The target was a bacterial plasmid stabilization system protein of the RelE/ParE family.

Target sequence: MKQVVFHPLAEKELIDAAIYYEGQEPDLGEKYLAEVGQAVSFIAQYPEAGFIVRGSLRRLTLPKFPYYLLYRVLGNAQIRVLAVAHHKRRPKYWVDRE

Starting nanobody, numbered sequentially along its chain: QVQLVESGGGLVQPGGSLRLSCAASGSFSRANRFGWYRQAPGEQRESVASMFVGGITIYADSVKGRFTISRDNAKNTVALQMNSLKPEDTAVYYCHALSLRKSGNKDYWGQGTQVTVSS

Modelled complex:
Amino acid sequence: MKQVVFHPLAEKELIDAAIYYEGQEPDLGEKYLAEVGQAVSFIAQYPEAGFIVRGSLRRLTLPKFPYYLLYRVLGNAQIRVLAVAHHKRRPKYWVDRE
Amino acid sequence: QVQLVESGGGLVQPGGSLRLSCAASGSFSRANRFGWYRQAPGEQRESVASMFVGGITIYADSVKGRFTISRDNAKNTVALQMNSLKPEDTAVYYCHALSLRKSGNKDYWGQGTQVTVSS
């Protein structure tokens, strides 16, 4: 199983979305975090399951929230999550994240 | 109200190990995220390690493979095991907890514990 590491801006995106959803409905932020956790566990087990965006970049859409994980599979048994992105964010706003 | 208290800081030689602990006291809703942050003199506070409800754990690039965040539910504590310490890890380390609320989130910070890595 590969280790999953988040870009600091991806962690911020995760936190901000959880705050947003909890403000909409009690426990919705917690449900959002649980779904992201399942997705992270899934890509740790199946690193190549996500749709290829470009080169080593892949994305995995969340089933119940309008978000995707943008991630990169690294050669040292590591996966780096570069973004936790809303579907409606400007395309490739994350392009400079390594 | 909730108070967080860090312990386990100190002076250690390069290559050494320390285990930081963060205990929560008082009346406390279950936190949705626990995090460890650090701040060196003249620098901004940075996230080092965090864990979320739902099973997500996150590490800064500078500490991955060397640091491990964990939680002891029986003792209501969160720990940071720090191995292979380097001089650049020298900082004040802060425990942080985030509780989500519909009416607005709550952030809780500890007072900090000094970690110094020097020969």

Every structure and binding outcome here is a computed prediction, and none comes from an assay.

## Candidate 1: T57G, L100N, N105D

In the starting binder, Thr57 of CDR2 grazed the target's Val4. In CDR3, Leu100 rested against the target's helical Ala18, Ile19 and Glu22, and Asn105 against Ile19. Set against this parent, the T57G, L100N, N105D variant was predicted to bind far more weakly.

No reliable complex emerged, and the parent stayed. Polar and acidic groups may have suited this partly hydrophobic patch poorly, though no single swap could be blamed.

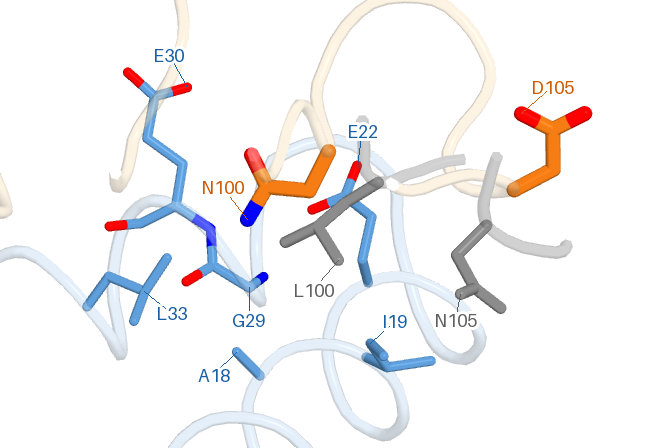
L100N and N105D near the target's Ala18, Ile19 and Glu22, with old side chains gray, new ones orange and target residues blue. These views use one predicted model apiece and draw its polar contacts as dashes; a bond that most other predictions lack is treated as absent in the text.

## Candidate 2: F52Y, S99K

The binder's Phe52, in CDR2, nestled among the target's Glu11, Leu14, Ile15 and Leu33, while Ser99 in CDR3 had no lasting partner. F52Y with S99K improved predicted binding and gave a new parent.

Tyr52 kept the ring's contacts and added a hydrogen bond to Glu11, while Lys99 stayed unengaged. The hydroxyl was the likelier contributor, since tyrosine can serve both a hydrophobic patch and a neighboring acid, but it was not tested alone.

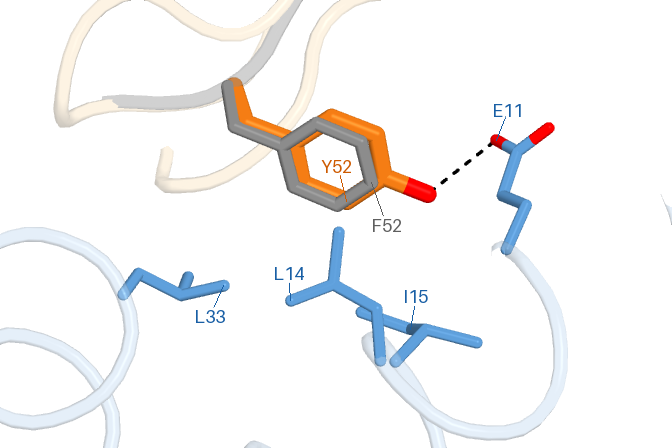
F52Y among the target's Glu11, Leu14, Ile15 and Leu33.

## Candidate 3: N32M, S50T

The binder's Asn32, in CDR1, brushed the target's Glu30 and Leu33, and Ser50 in CDR2 hydrogen-bonded to the target's Glu11. With N32M and S50T, the binder was expected to bind about as tightly as before.

Met32 settled against Glu30 and Leu33, but Thr50 lost the hydrogen bond. Gain and loss may have canceled, and neither swap was kept.

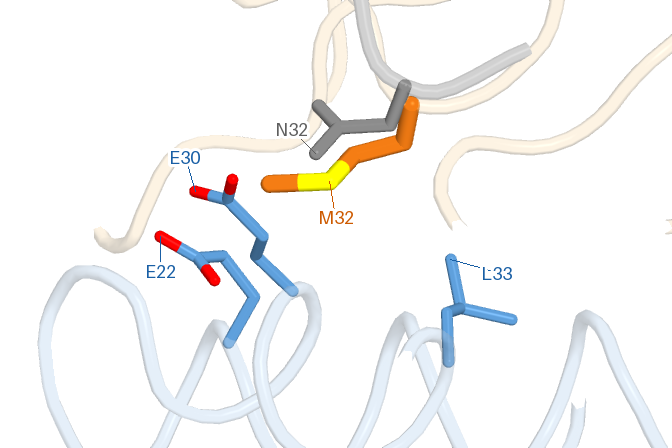
N32M beside the target's Glu22, Glu30 and Leu33.

## Candidate 4: R33H, I58K

The binder's Arg33, in CDR1, formed a salt bridge with the target's Glu11, and Ile58 in CDR2 lay against the target's Phe6 and Glu11. Built from the parent, the R33H, I58K variant was by far the weaker binder in the model.

It found no dependable docking position and was dropped. Histidine, shorter and mostly neutral, probably could not sustain the bridge, and lysine may have been unwelcome beside Phe6.

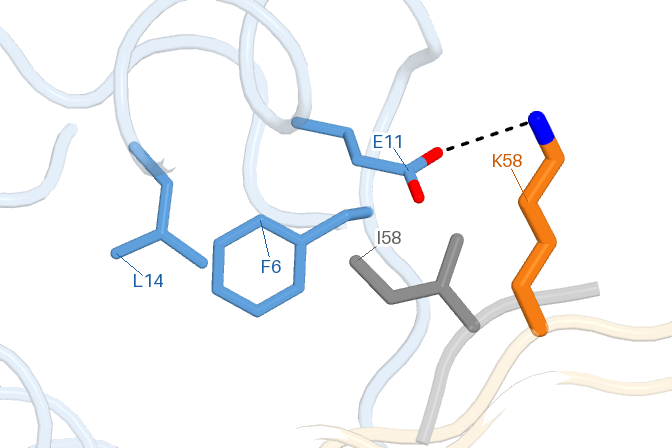
I58K near the target's Phe6, Glu11 and Leu14.

## Candidate 5: I56L

The binder's Ile56, in CDR2, touched the target's Phe6, Leu14, Val36 and Gly37, where a strand meets helices. Checked in silico, I56L looked like a large upgrade, and it entered the parent.

Leu56 shifted toward the target's Gly37 and Val40. The binder's Tyr59 now touched the target's Gln3 and formed a backbone hydrogen bond with Val4. Leucine branches farther from the backbone than isoleucine, which perhaps let CDR2 settle along the target's strand; its own contacts did not explain the gain.

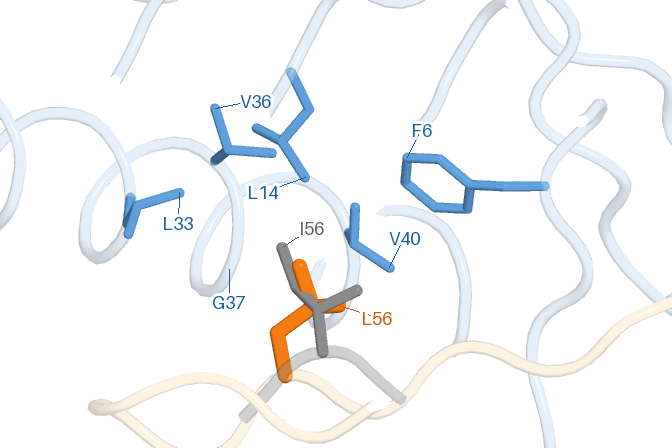
I56L with the target's Phe6, Leu14, Val36, Gly37 and Val40.

## Candidate 6: Y59Q, L100G, N105Q

The binder's Tyr59 held the target's Gln3 and Val4, Leu100 covered Ala18, Ile19, Glu22 and Gly29, and Asn105 touched Ile19. Introducing Y59Q, L100G and N105Q was predicted to weaken binding greatly, so the parent stood.

Gln105 still reached Ile19, but Gln59 lost the backbone bond and Gly100 only skimmed Glu22. Loosening both ends of the interface probably accounted for the drop.

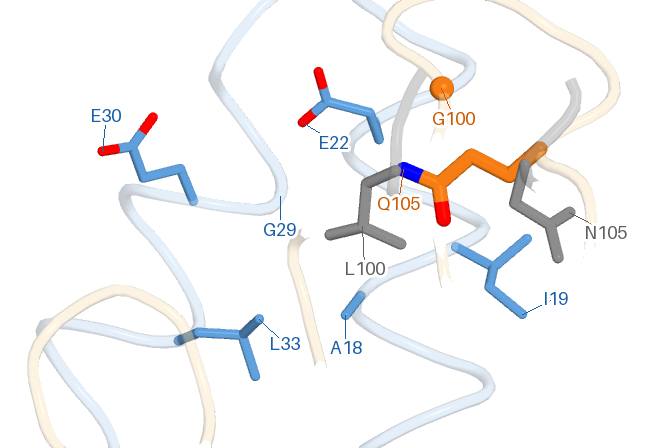
L100G and N105Q near the target's Ala18, Ile19, Glu22 and Gly29.

## Candidate 7: S50R, I58R, Y59L

In the binder's CDR2, Ser50 bonded to the target's Glu11, Ile58 touched Phe6 and Glu11, and Tyr59 lay along Gln3 and Val4. Against the parent, the S50R, I58R, Y59L variant was computed to bind much more weakly.

It gave no trustworthy complex and was discarded. Despite their favorable charge, the arginines may have crowded Glu11, already served by the binder's Arg33.

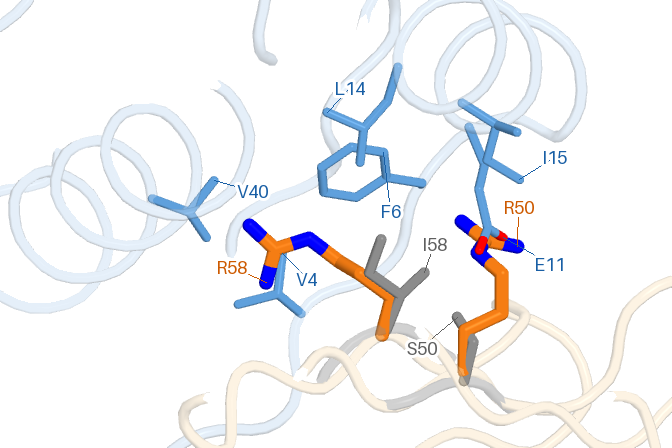
I58R and S50R, laid onto the parent's pose, near the target's Phe6 and Glu11.

## Candidate 8: Y59F, L100K

These swaps replaced the binder's Tyr59, at the target's strand, and Leu100, on the target's Ala18, Ile19, Glu22 and Gly29. Y59F with L100K weakened predicted binding and was not kept.

Phe59 preserved tyrosine's contacts. Lys100 left the hydrophobic patch for salt bridges with the target's Asp27 and Glu30, and the binder's Lys102 let go of the target's Gly23 and Pro26. Exposed salt bridges compete with water and may not have repaid those losses.

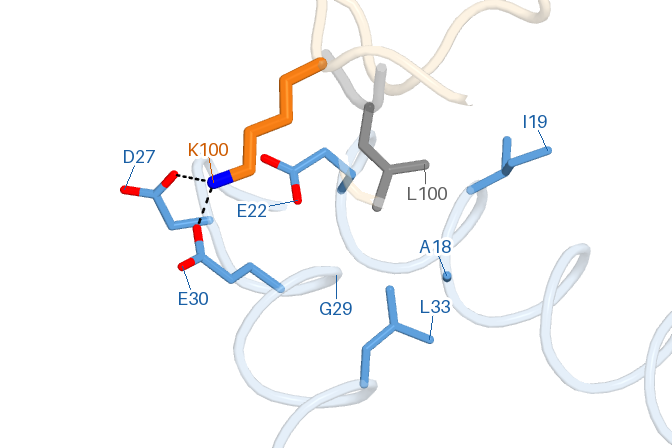
L100K with the target's Ala18, Ile19, Glu22, Asp27 and Glu30.

## Candidate 9: V53P, L98R

The binder's Val53, in CDR2, leaned on the target's Glu30, and Leu98 in CDR3 scarcely reached the target's Ile15. With V53P and L98R, the binder was expected to bind far less tightly, and the parent remained.

Pro53 added contact with the target's Leu33, and Arg98 stayed marginal. However, the binder's Arg33, Tyr52 and Leu100 lost packing against Ile15, Glu11 and Ile19, respectively. A stiffened loop or the added charge may have unsettled them.

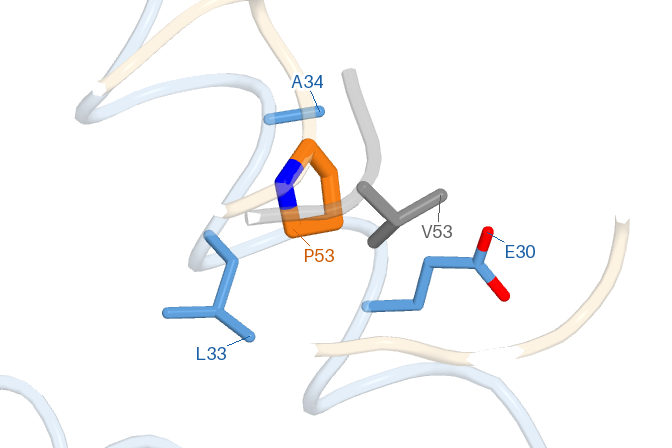
V53P beside the target's Glu30, Leu33 and Ala34.

## Candidate 10: Y52K

The binder's Tyr52 hydrogen-bonded to the target's Glu11 and pressed against Leu14, Ile15 and Leu33. The Y52K variant, built from the parent, was modeled as a much weaker binder and rejected.

No convincing complex formed. Lysine could in principle pair with Glu11, so this lone swap suggested that the ring's hydrophobic surface mattered more than a complementary charge.

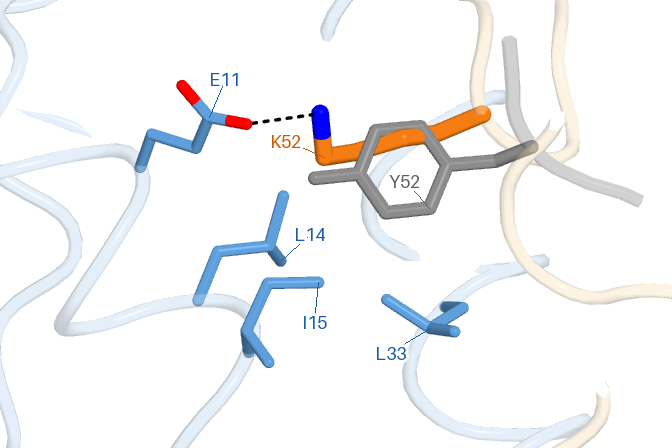
Y52K among the target's Glu11, Leu14, Ile15 and Leu33.

## Candidate 11: F28I, N32S, I58A

The binder's Phe28, in CDR1, had no stable target contact, Asn32 grazed the target's Glu30 and Leu33, and Ile58 met Phe6 and Glu11. Checked in silico, F28I, N32S and I58A together looked like an upgrade and became the parent.

Ile28 stayed unengaged, Ser32 hydrogen-bonded to Glu30, and Ala58 kept only Phe6. The binder's framework Ser47 gained a hydrogen bond to Glu11, and Leu56 reached Phe6. Smaller side chains may have allowed a closer fit, though the credit could not be divided.

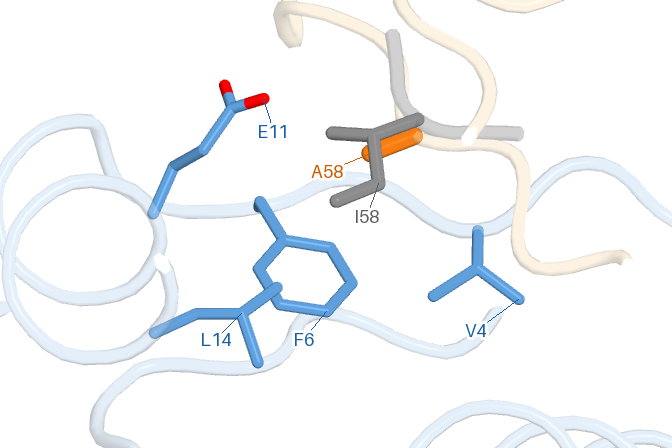
I58A near the target's Val4, Phe6, Glu11 and Leu14.

## Candidate 12: L56P, Y59S

The binder's Leu56 touched the target's Phe6, Gly37 and Val40, while Tyr59 met Gln3 and made backbone bonds with Val4 and Phe6. Introducing L56P and Y59S was predicted to weaken binding sharply, and both were dropped.

Pro56 no longer reached Val40, and Ser59 lost its backbone bonds as the binder's Thr57 took up one with Phe6. That pattern suggested CDR2 had slipped along the strand.

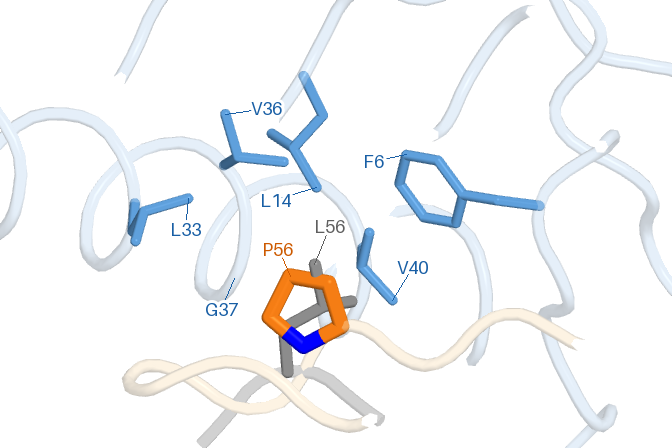
L56P with the target's Phe6, Val36, Gly37 and Val40.

## Candidate 13: R101G, K102R

In CDR3, the binder's Arg101 brushed the target's Glu22, while Lys102 bonded to the backbone of Gly23 and touched Pro26. The R101G, K102R variant and the parent were predicted to bind about equally, so the parent stayed.

Gly101 remained peripheral. Arg102 kept lysine's contacts and added the target's Gln24, suggesting that either long, basic side chain could serve at this helix end.

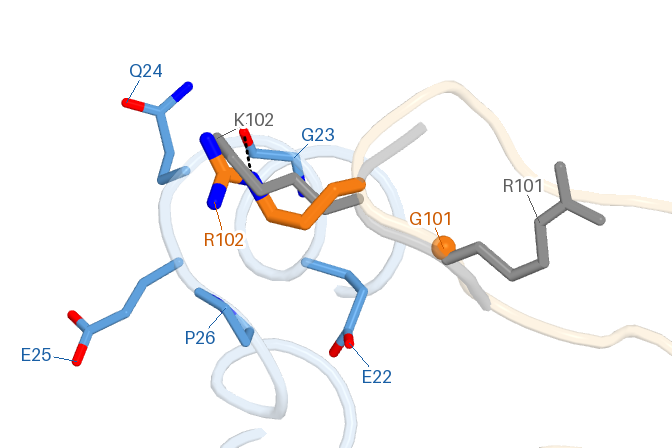
K102R and R101G beside the target's Glu22, Gly23, Gln24 and Pro26.

## Candidate 14: R33D, L100N

The binder's Arg33 bridged to the target's Glu11 and lay against Ile15, and Leu100 covered the patch around Ala18 and Ile19. R33D with L100N severely weakened predicted binding.

The variant had no reliable binding mode and was abandoned. Asp33 would probably repel Glu11, and Asn100 would offer the patch little hydrophobic surface.

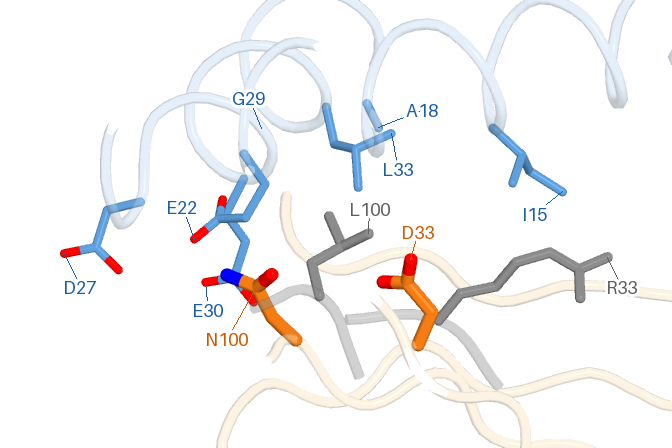
L100N and R33D, laid onto the parent's pose, near the target's Ile15, Ala18 and Glu22.

## Candidate 15: S50K

The binder's Ser50 shared the target's Glu11 with Arg33, Ser47 and Tyr52. With S50K, the binder was expected to bind much less tightly, leaving the parent in place.

Lys50 did form a salt bridge with Glu11, but the binder's Arg33 lost its own and Ser47 lost its hydrogen bond. The new charge apparently displaced existing partners instead of joining them.

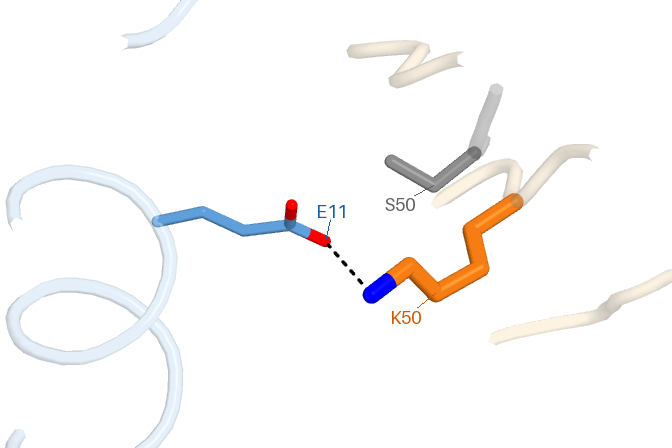
S50K beside the target's Glu11.

## Candidate 16: S50Y, Y59F

The binder's Ser50 bonded to the target's Glu11, and Tyr59 tracked Gln3, Val4 and Phe6. Built from the parent, the S50Y, Y59F variant was computed to be far the weaker binder and was set aside.

Tyr50 touched Glu11 without hydrogen-bonding, and the binder's Ser47 lost its bond too. Phe59 retained only the Val4 backbone bond. Crowding at position 50 was a plausible cause, but the missing hydroxyl at 59 could have contributed.

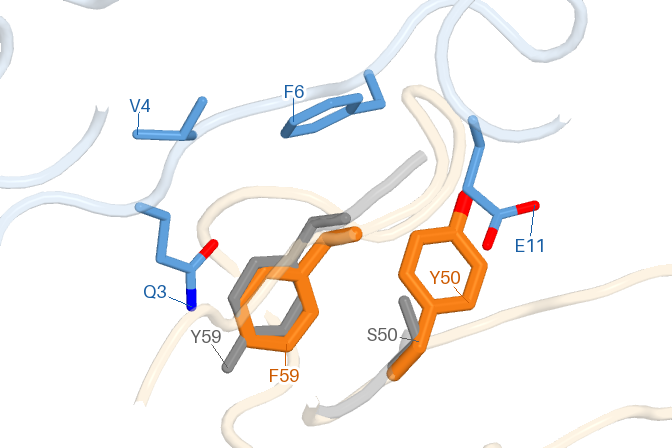
Y59F and S50Y with the target's Gln3, Val4, Phe6 and Glu11.

## Candidate 17: L56F

The binder's Leu56 sat against the target's Phe6, Gly37 and Val40. Checked in silico, L56F looked like a wash, and leucine stayed.

Phe56 also reached the target's Leu14 and Val36, while the binder's Tyr52 lost touch with Ile15. The site seemed to accept a larger hydrophobic group without rewarding it.

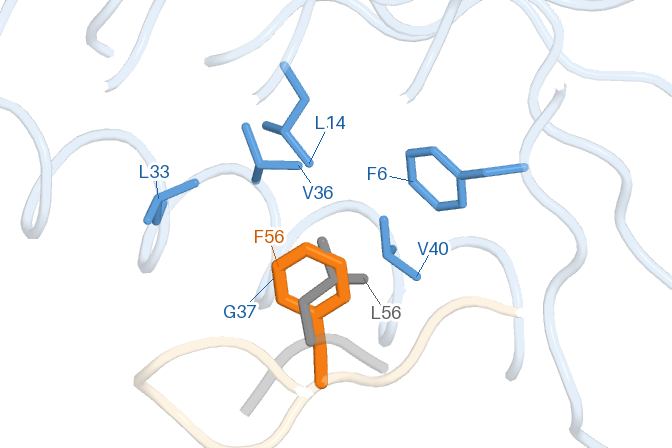
L56F with the target's Phe6, Leu14, Val36, Gly37 and Val40.

## Candidate 18: Y59W

The binder's Tyr59 lay on the target's Gln3, with backbone bonds to Val4 and Phe6. Introducing Y59W was predicted to leave binding about the same, so it was not adopted.

Trp59 kept those contacts and added packing with Val4, although the binder's Thr68 lost a hydrogen bond to Gln3. The larger ring probably preserved the strand pairing that mattered.

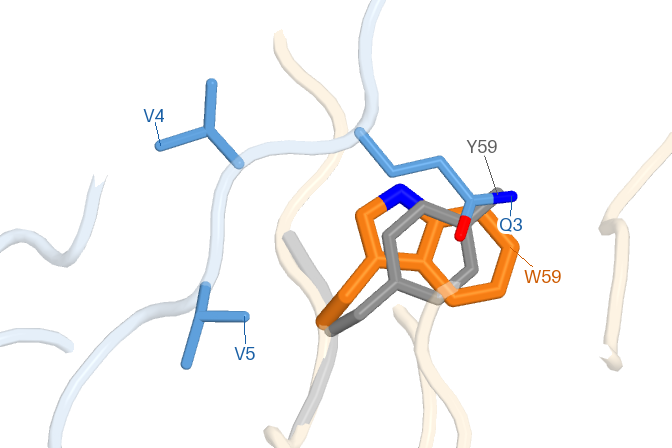
Y59W beside the target's Gln3, Val4 and Val5.

## Candidate 19: R33H, L56Y, L100F

The binder's Arg33 engaged the target's Glu11 and Ile15, Leu56 met Phe6, Gly37 and Val40, and Leu100 covered Ala18, Ile19, Glu22 and Gly29. Compared with the parent, the R33H, L56Y, L100F variant was predicted to bind far more weakly.

No credible complex emerged, as with every candidate lacking Arg33. Loss of its salt bridge was the leading suspect, though the added rings were not tested separately.

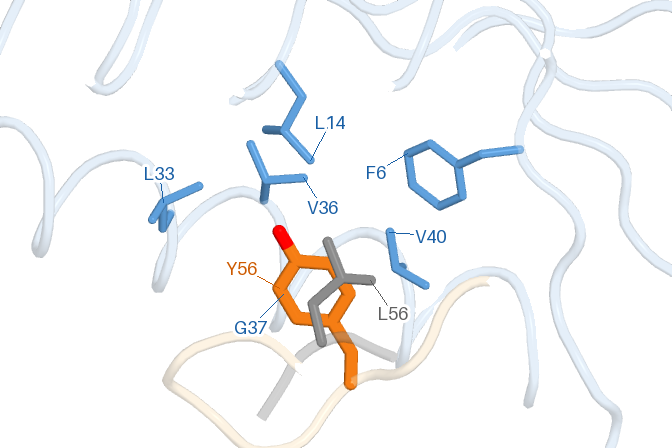
L56Y with the target's Phe6, Leu14, Val36, Gly37 and Val40.

## What the predictions favored

The best design was candidate 11, carrying F28I, N32S, F52Y, I56L, I58A and S99K. It was predicted to bind far better than the start, with a confidently modeled interface.

Final sequence: QVQLVESGGGLVQPGGSLRLSCAASGSISRASRFGWYRQAPGEQRESVASMYVGGLTAYADSVKGRFTISRDNAKNTVALQMNSLKPEDTAVYYCHALKLRKSGNKDYWGQGTQVTVSS

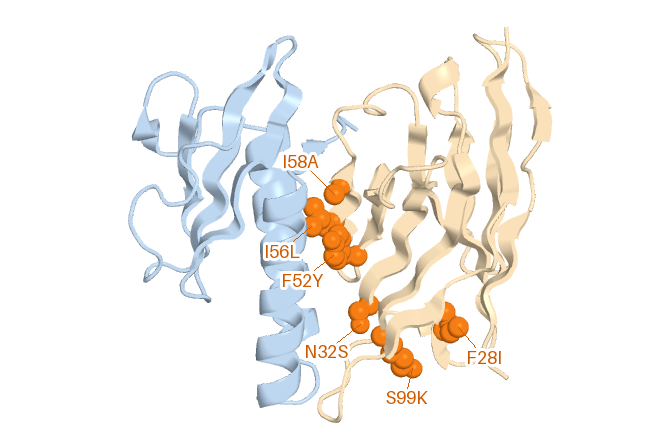
The whole final complex, with the target pale blue, the binder pale orange and side chains differing from the start as orange spheres.

The predictions favored surrounding the target's Glu11 with the binder's Arg33, small hydroxyl-bearing residues at 47 and 50, and Tyr52, whose ring also covered the target's Leu14, Ile15 and Leu33. Along the target's strand, they favored leucine or phenylalanine at binder position 56, a small residue at 58, and tyrosine or tryptophan at 59, paired backbone to backbone with Val4 and Phe6.

On the helices, the preferred binder had Ser32 bonded to the target's Glu30, Leu100 over Ala18 and Ile19, and lysine or arginine at 102 reaching Gly23. The predictions argued against long or bulky side chains at 50 and lysine at 52. Replacing Arg33 or Leu100, placing a positive charge at 58 and putting proline in CDR2 also fared poorly, though only in combinations. Throughout, an added salt bridge was not expected to help when it cost the contacts already there.